The target was a Knr4/Smi1-like domain-containing protein from Gammaproteobacteria, possibly represented here by a single domain.

Target sequence: MNSIDLFVKNWGSKSVMVPIKDHDIKELESKLNIFVPDSYKYLISTYGLVHTPNVLTKICDLSSELSEVQDFLSLEDIFSLSKLYEMTGMPKGHILFASDCKGNMFCFKLTDCARQKTDVPVWFFDHDLCTVNKVSQSFIGWLEEFNAL

The starting design was a helical minibinder of 92 residues.

Starting sequence: SGVEGLFELFDPVLTAEVKEEAKELIRIYGTFPPEERSEFRKFIAEVLEESAEELEEEGEEELDDDELEEALRRLLRRLYEFLLEIKERGQQ

The site centred on a target helix running from E76 to T88, flanked by strand residues Q70 and D71 and loop residues including K92, C101 and H127. Binder residues F7, L14, A22, L72 and L76 gathered around the target's M87, while binder I26 lay against target L84, Y85 and H127. Binder D11, R37 and R41 formed salt bridges with target K92, D71 and D77, respectively.

All structures and effects were computed, and none was measured in an experiment. Each mutant carried one or more swaps in the binder and was compared with the incumbent, the best design up to that point.

## Mutant 1: F7V

F7V was predicted to bind about as well as the starting design. In the binder's first helix, F7 had rested against target K83 and M87, whereas valine reached only K83. Binder L76 also lost M87, and binder L48 gained K83. A smaller hydrophobic residue thus appeared tolerable, but the swap was not kept.

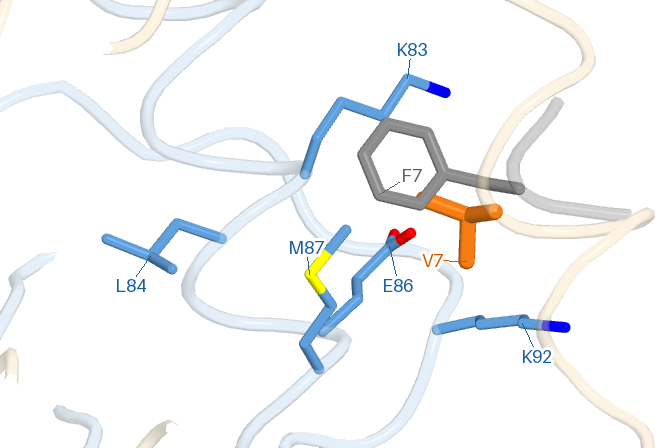
F7V near target K83, M87 and K92, with the old side chain in gray, the new one in orange and target residues in blue. Here and below, any dashes link polar atoms that lie close in one sampled model; the description keeps to bonds found in a majority of the models.

## Mutant 2: P34A

P34A left predicted binding essentially unchanged and was set aside. The proline, in helix 3, only grazed target Q70 and D71, and alanine did the same while also brushing H51. Binder I26 gained a contact with target T88, to no evident benefit.

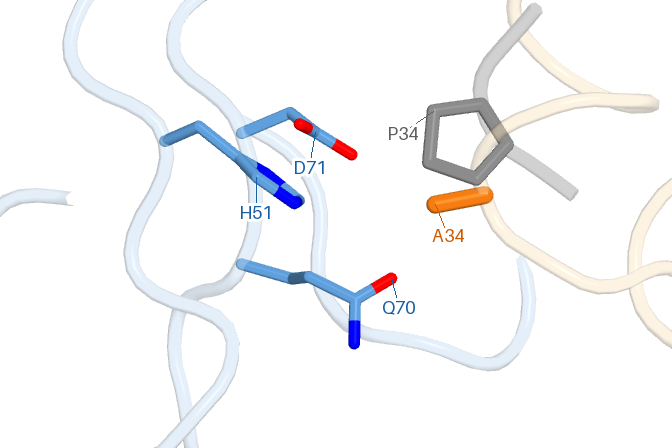
P34A with target H51, Q70 and D71.

## Mutant 3: F40S

F40S made no appreciable difference to predicted binding, so the incumbent stood. F40 in helix 3 had made only glancing contact with target L84, and serine had no lasting contact at all. Despite its size, the ring seemed to contribute little to this interface.

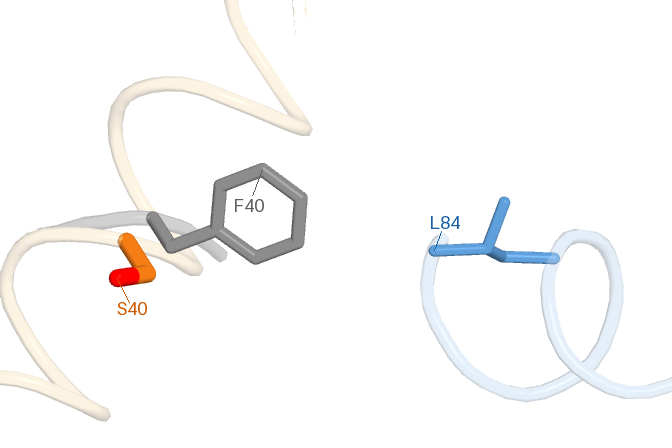
F40S beside target L84.

## Mutant 4: V3I

With V3I, binding was predicted to stay about the same, and the swap was dropped. Valine and isoleucine both lay against target F79 from the start of helix 1. Either branched hydrophobic side chain suited the aromatic ring, and the added carbon found no new partner.

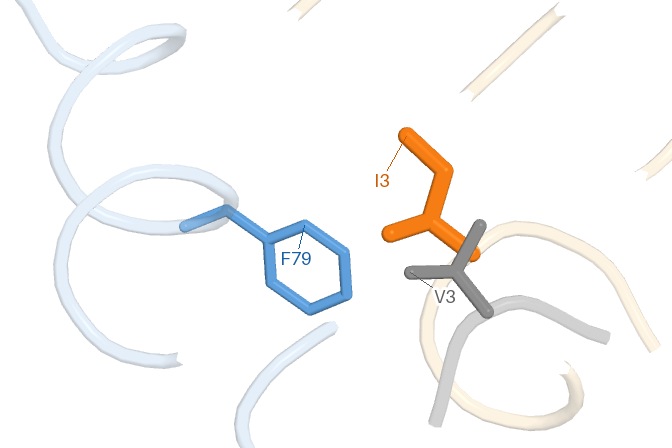
V3I beside target F79.

## Mutant 5: R27S

R27S was predicted to bind much like the incumbent and was not retained. R27 in helix 2 skimmed target H127, and serine skimmed H127 and D128, suggesting that the long, charged side chain was dispensable. Elsewhere, binder R37 gained a hydrogen bond to the backbone of target C101.

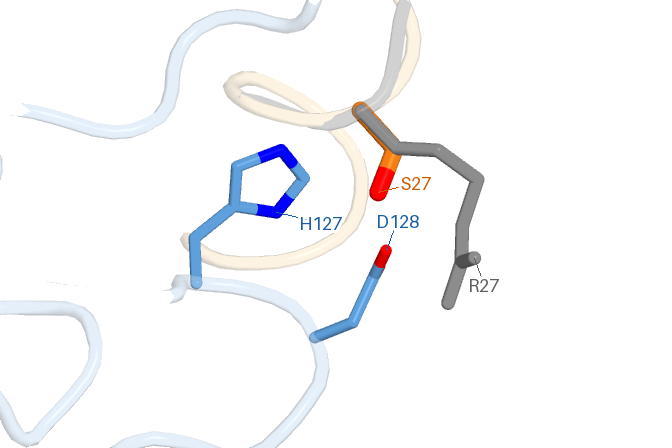
R27S with target H127 and D128.

## Mutant 6: L6A

L6A was predicted to bind better and became the incumbent. Neither leucine nor alanine at this helix 1 position made lasting contact with the target, so the effect was presumably indirect. Binder E4 gained contact with target K83, and binder R37 formed hydrogen bonds to the backbone of target D100 and C101. Meanwhile, binder F7 lost K83 and binder L76 lost M87. The smaller side chain may have let the helices settle differently, although these mixed changes did not clearly explain the gain.

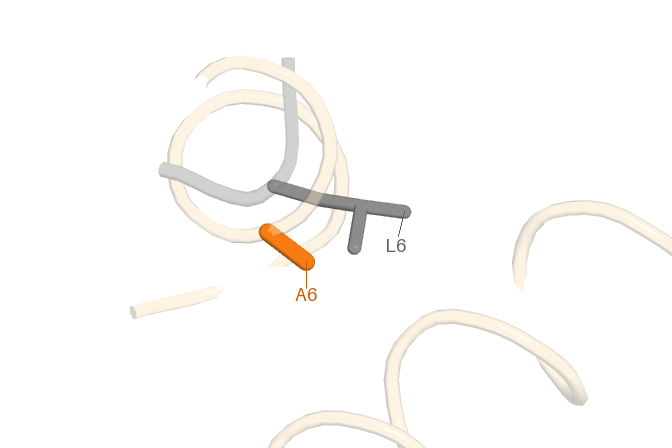
L6A, with no target residue close enough to be drawn.

## Mutant 7: K23V

Predicted binding held level with K23V, and the incumbent was unchanged. Lysine and valine in helix 2 both leaned against target T88. The contact probably relied on the hydrocarbon part of the side chain and had no need of a charge.

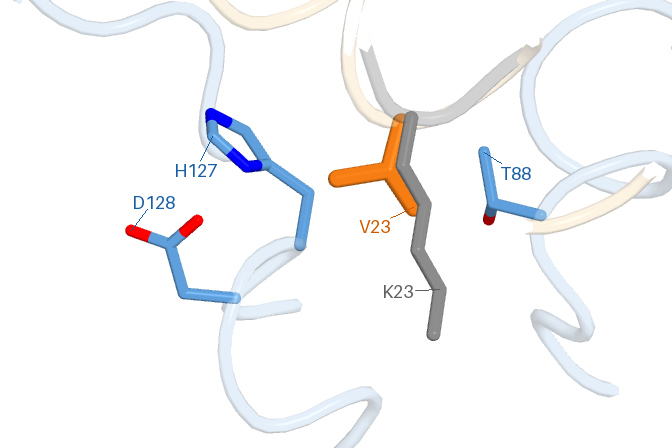
K23V with target T88, H127 and D128.

## Mutant 8: L25R

L25R was predicted to bind far worse and was discarded. L25 in helix 2 had only lightly touched target L84, and the mutant could not be placed reliably on the target. Losing so slight a contact hardly explained the result. Arginine may have put a charge into a hydrophobic environment or disturbed the binder's own helix packing.

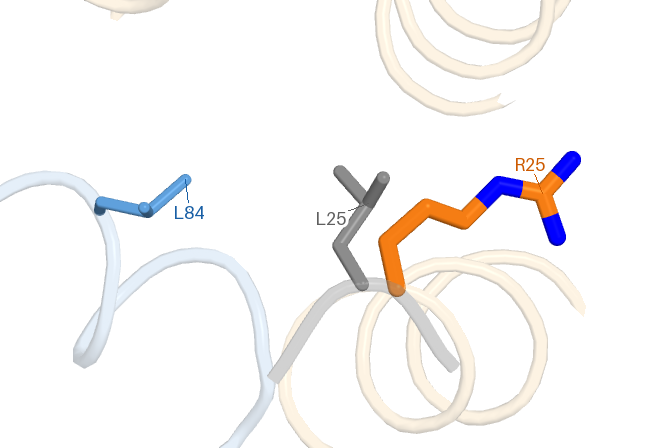
L25R beside target L84.

## Mutant 9: F7Q

F7Q was predicted to bind worse, leaving the incumbent in place. Glutamine gave up the ring's contact with target M87 and merely brushed K83, and binder E4 lost its contact with K83. Valine had also lost M87 without penalty, albeit before L6A. The two mutants together suggested that nonpolar character mattered more here than an aromatic ring.

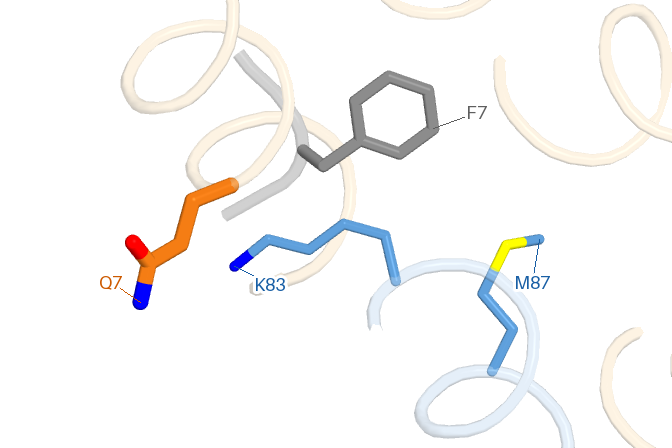
F7Q with target K83 and M87.

## Mutant 10: R37Q+I44F

R37Q+I44F was predicted to bind better, and both helix 3 swaps were carried forward. Q37 kept the hydrogen bonds to target Q70 and the C101 backbone, but lost the salt bridge with D71 and the bond to the D100 backbone. I44 had contacted target S80, whereas the larger F44 extended over S80, L81 and L84. Broader coverage of these leucines was a plausible source of the gain, but neither swap was tested alone.

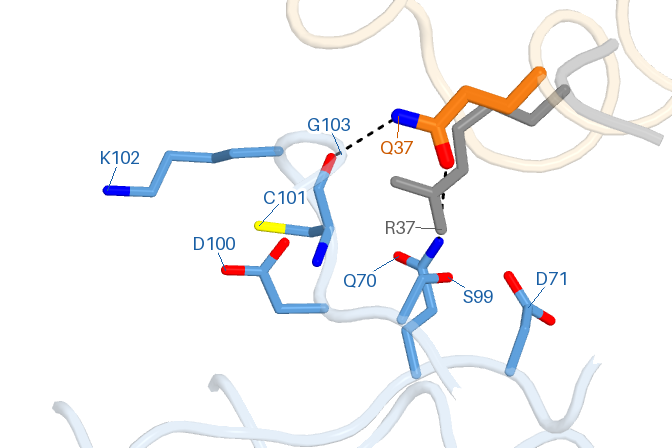
R37Q with target Q70, D71 and the stretch from S99 to G103.

## Mutant 11: D11S+L48R

The pair D11S+L48R was predicted to bind worse and was not adopted. In the incumbent, D11 of helix 1 made only marginal contact with target K92, as did the serine replacing it. R48 in helix 3 kept leucine's contact with target S80 and added a salt bridge with E76. The contacts did not account for the decline, which could have come from removing the negative charge near K92, replacing the hydrophobic leucine, or both.

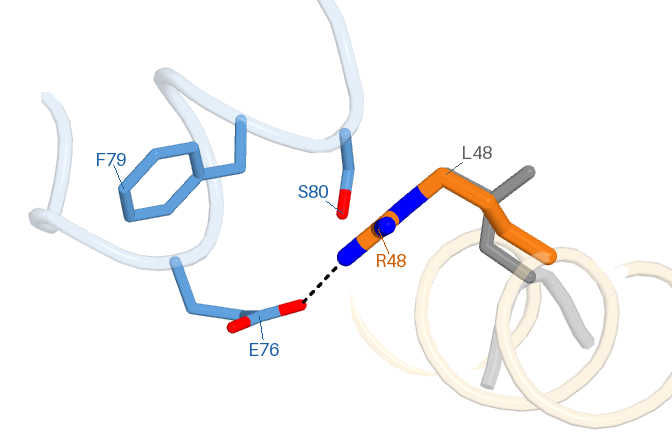
L48R with target E76, F79 and S80.

## Mutant 12: D11L+L76F

For D11L+L76F, predicted binding was far worse, and neither swap was kept. Binder D11 had been just within reach of target K92, and binder L76, in helix 4, just within reach of target L84 and M87. The mutant yielded no trustworthy bound arrangement. Leucine may have been ill suited beside the lysine, or phenylalanine may have crowded the binder's core, but their effects could not be separated.

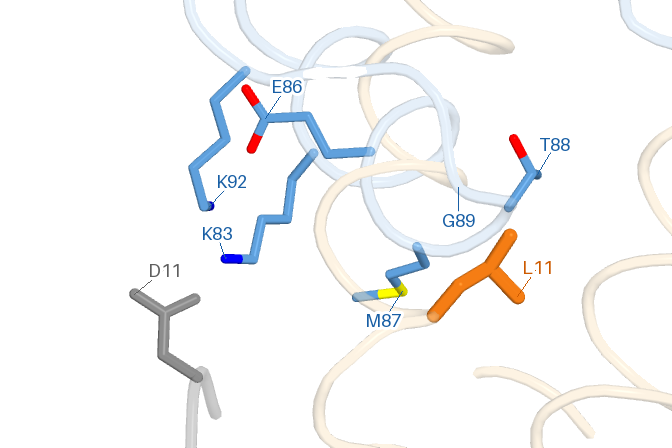
D11L, laid onto the earlier design's pose, with target residues including K83, M87 and K92.

## Mutant 13: A45R

A45R was predicted to bind better and took over as the incumbent. A45 in helix 3 had sat against target E76. Arginine preserved that contact and added a salt bridge with target D77. A long, positively charged side chain suited this acidic end of the target helix, which probably explained the gain.

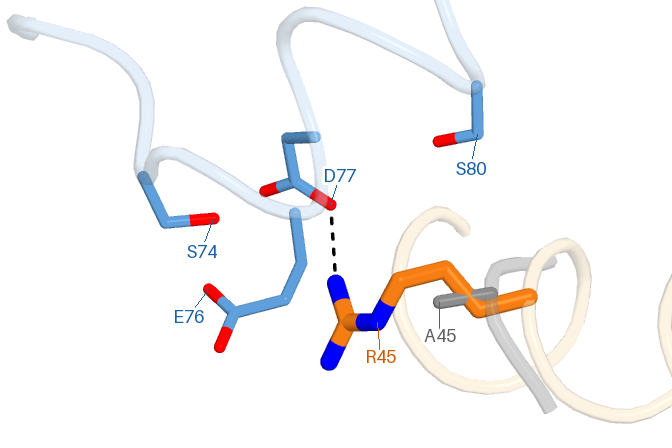
A45R with target S74, E76, D77 and S80.

## Mutant 14: S38R

S38R produced no clear change in predicted binding and was left out. S38 in helix 3 had no persistent target contact, while arginine lay against target H51 and formed a salt bridge with D71. Binder R41 also gained a salt bridge with D71 and contact with target L73, but binder F40 lost L84. The new ion pairs may have been offset by that loss or by the cost of shedding water.

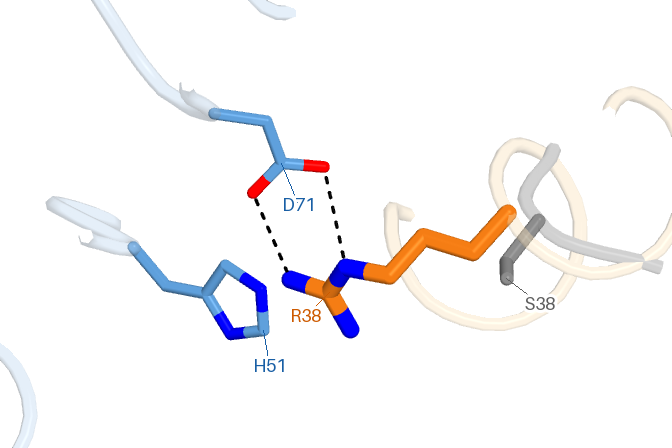
S38R with target H51 and D71.

## Mutant 15: K19S

The K19S mutant was predicted to bind better and became the incumbent. K19 in helix 2 had only skirted target M87 and T88, whereas serine formed a hydrogen bond to the M87 backbone. A short hydroxyl side chain is well suited to the exposed carbonyls at the end of a helix. Binder I26 also gained contact with T88, but that had brought no benefit with P34A, making the hydrogen bond the likelier cause.

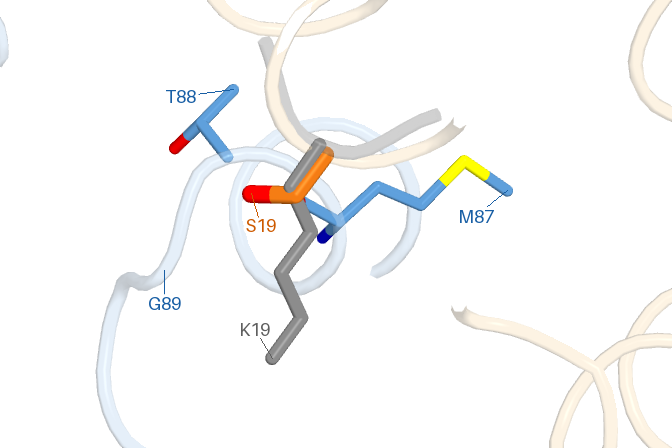
K19S with target M87, T88 and G89.

## Mutant 16: I26V

I26V was predicted to bind about equally well, so isoleucine stayed. From helix 2, both side chains contacted target L84, Y85, T88 and H127. This largely nonpolar patch appeared to accept either branched residue.

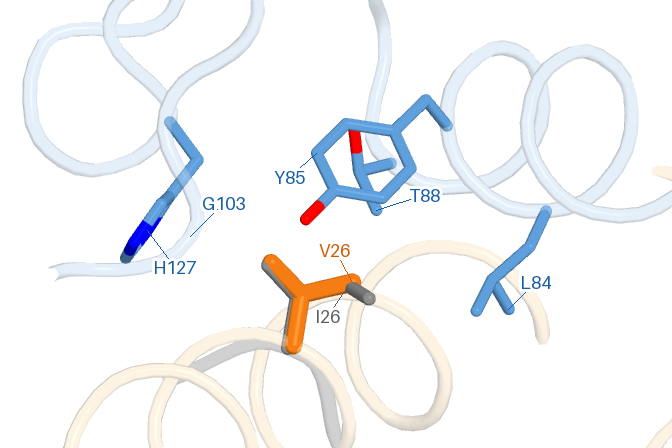
I26V with target L84, Y85, T88, G103 and H127.

## The final design

The best design overall carried L6A+K19S+R37Q+I44F+A45R. It was predicted to bind far better than the starting design, and its interface was modelled with confidence.

Final sequence: SGVEGAFELFDPVLTAEVSEEAKELIRIYGTFPPEEQSEFRKFFREVLEESAEELEEEGEEELDDDELEEALRRLLRRLYEFLLEIKERGQQ

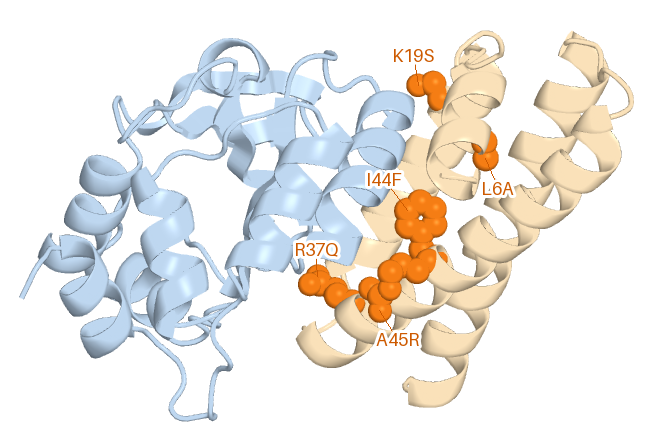
The whole final complex, with the target in pale blue, the binder in pale orange and the side chains that differ from the start as orange spheres.

## What the predictions favored

The predictions favored nonpolar coverage of the target helix. Binder F7, L14, A22 and L72 surrounded target M87, I26 covered L84, Y85, T88 and H127, and F44 spanned S80, L81 and L84, with L48 also against S80. Valine was tolerated at binder positions 7, 23 and 26. The aromatic residue at 44 was favored together with glutamine at 37.

Polar contacts bordered this patch. The favored arrangement had arginines at binder 41 and 45 paired with target D77, serine at 19 bonded to the M87 backbone, and glutamine at 37 bonded to the C101 backbone. Binder D11 paired with target K92 and seemed worth keeping, although it was never changed alone. Away from the contact surface, alanine was preferred to leucine at binder position 6.

The predictions argued against arginine at binder 25, glutamine at 7, and the combinations D11S+L48R and D11L+L76F. Extra salt bridges were no guarantee of better predicted binding: the mutant that added one to target D77 improved, but those that added them to D71 or E76 did not.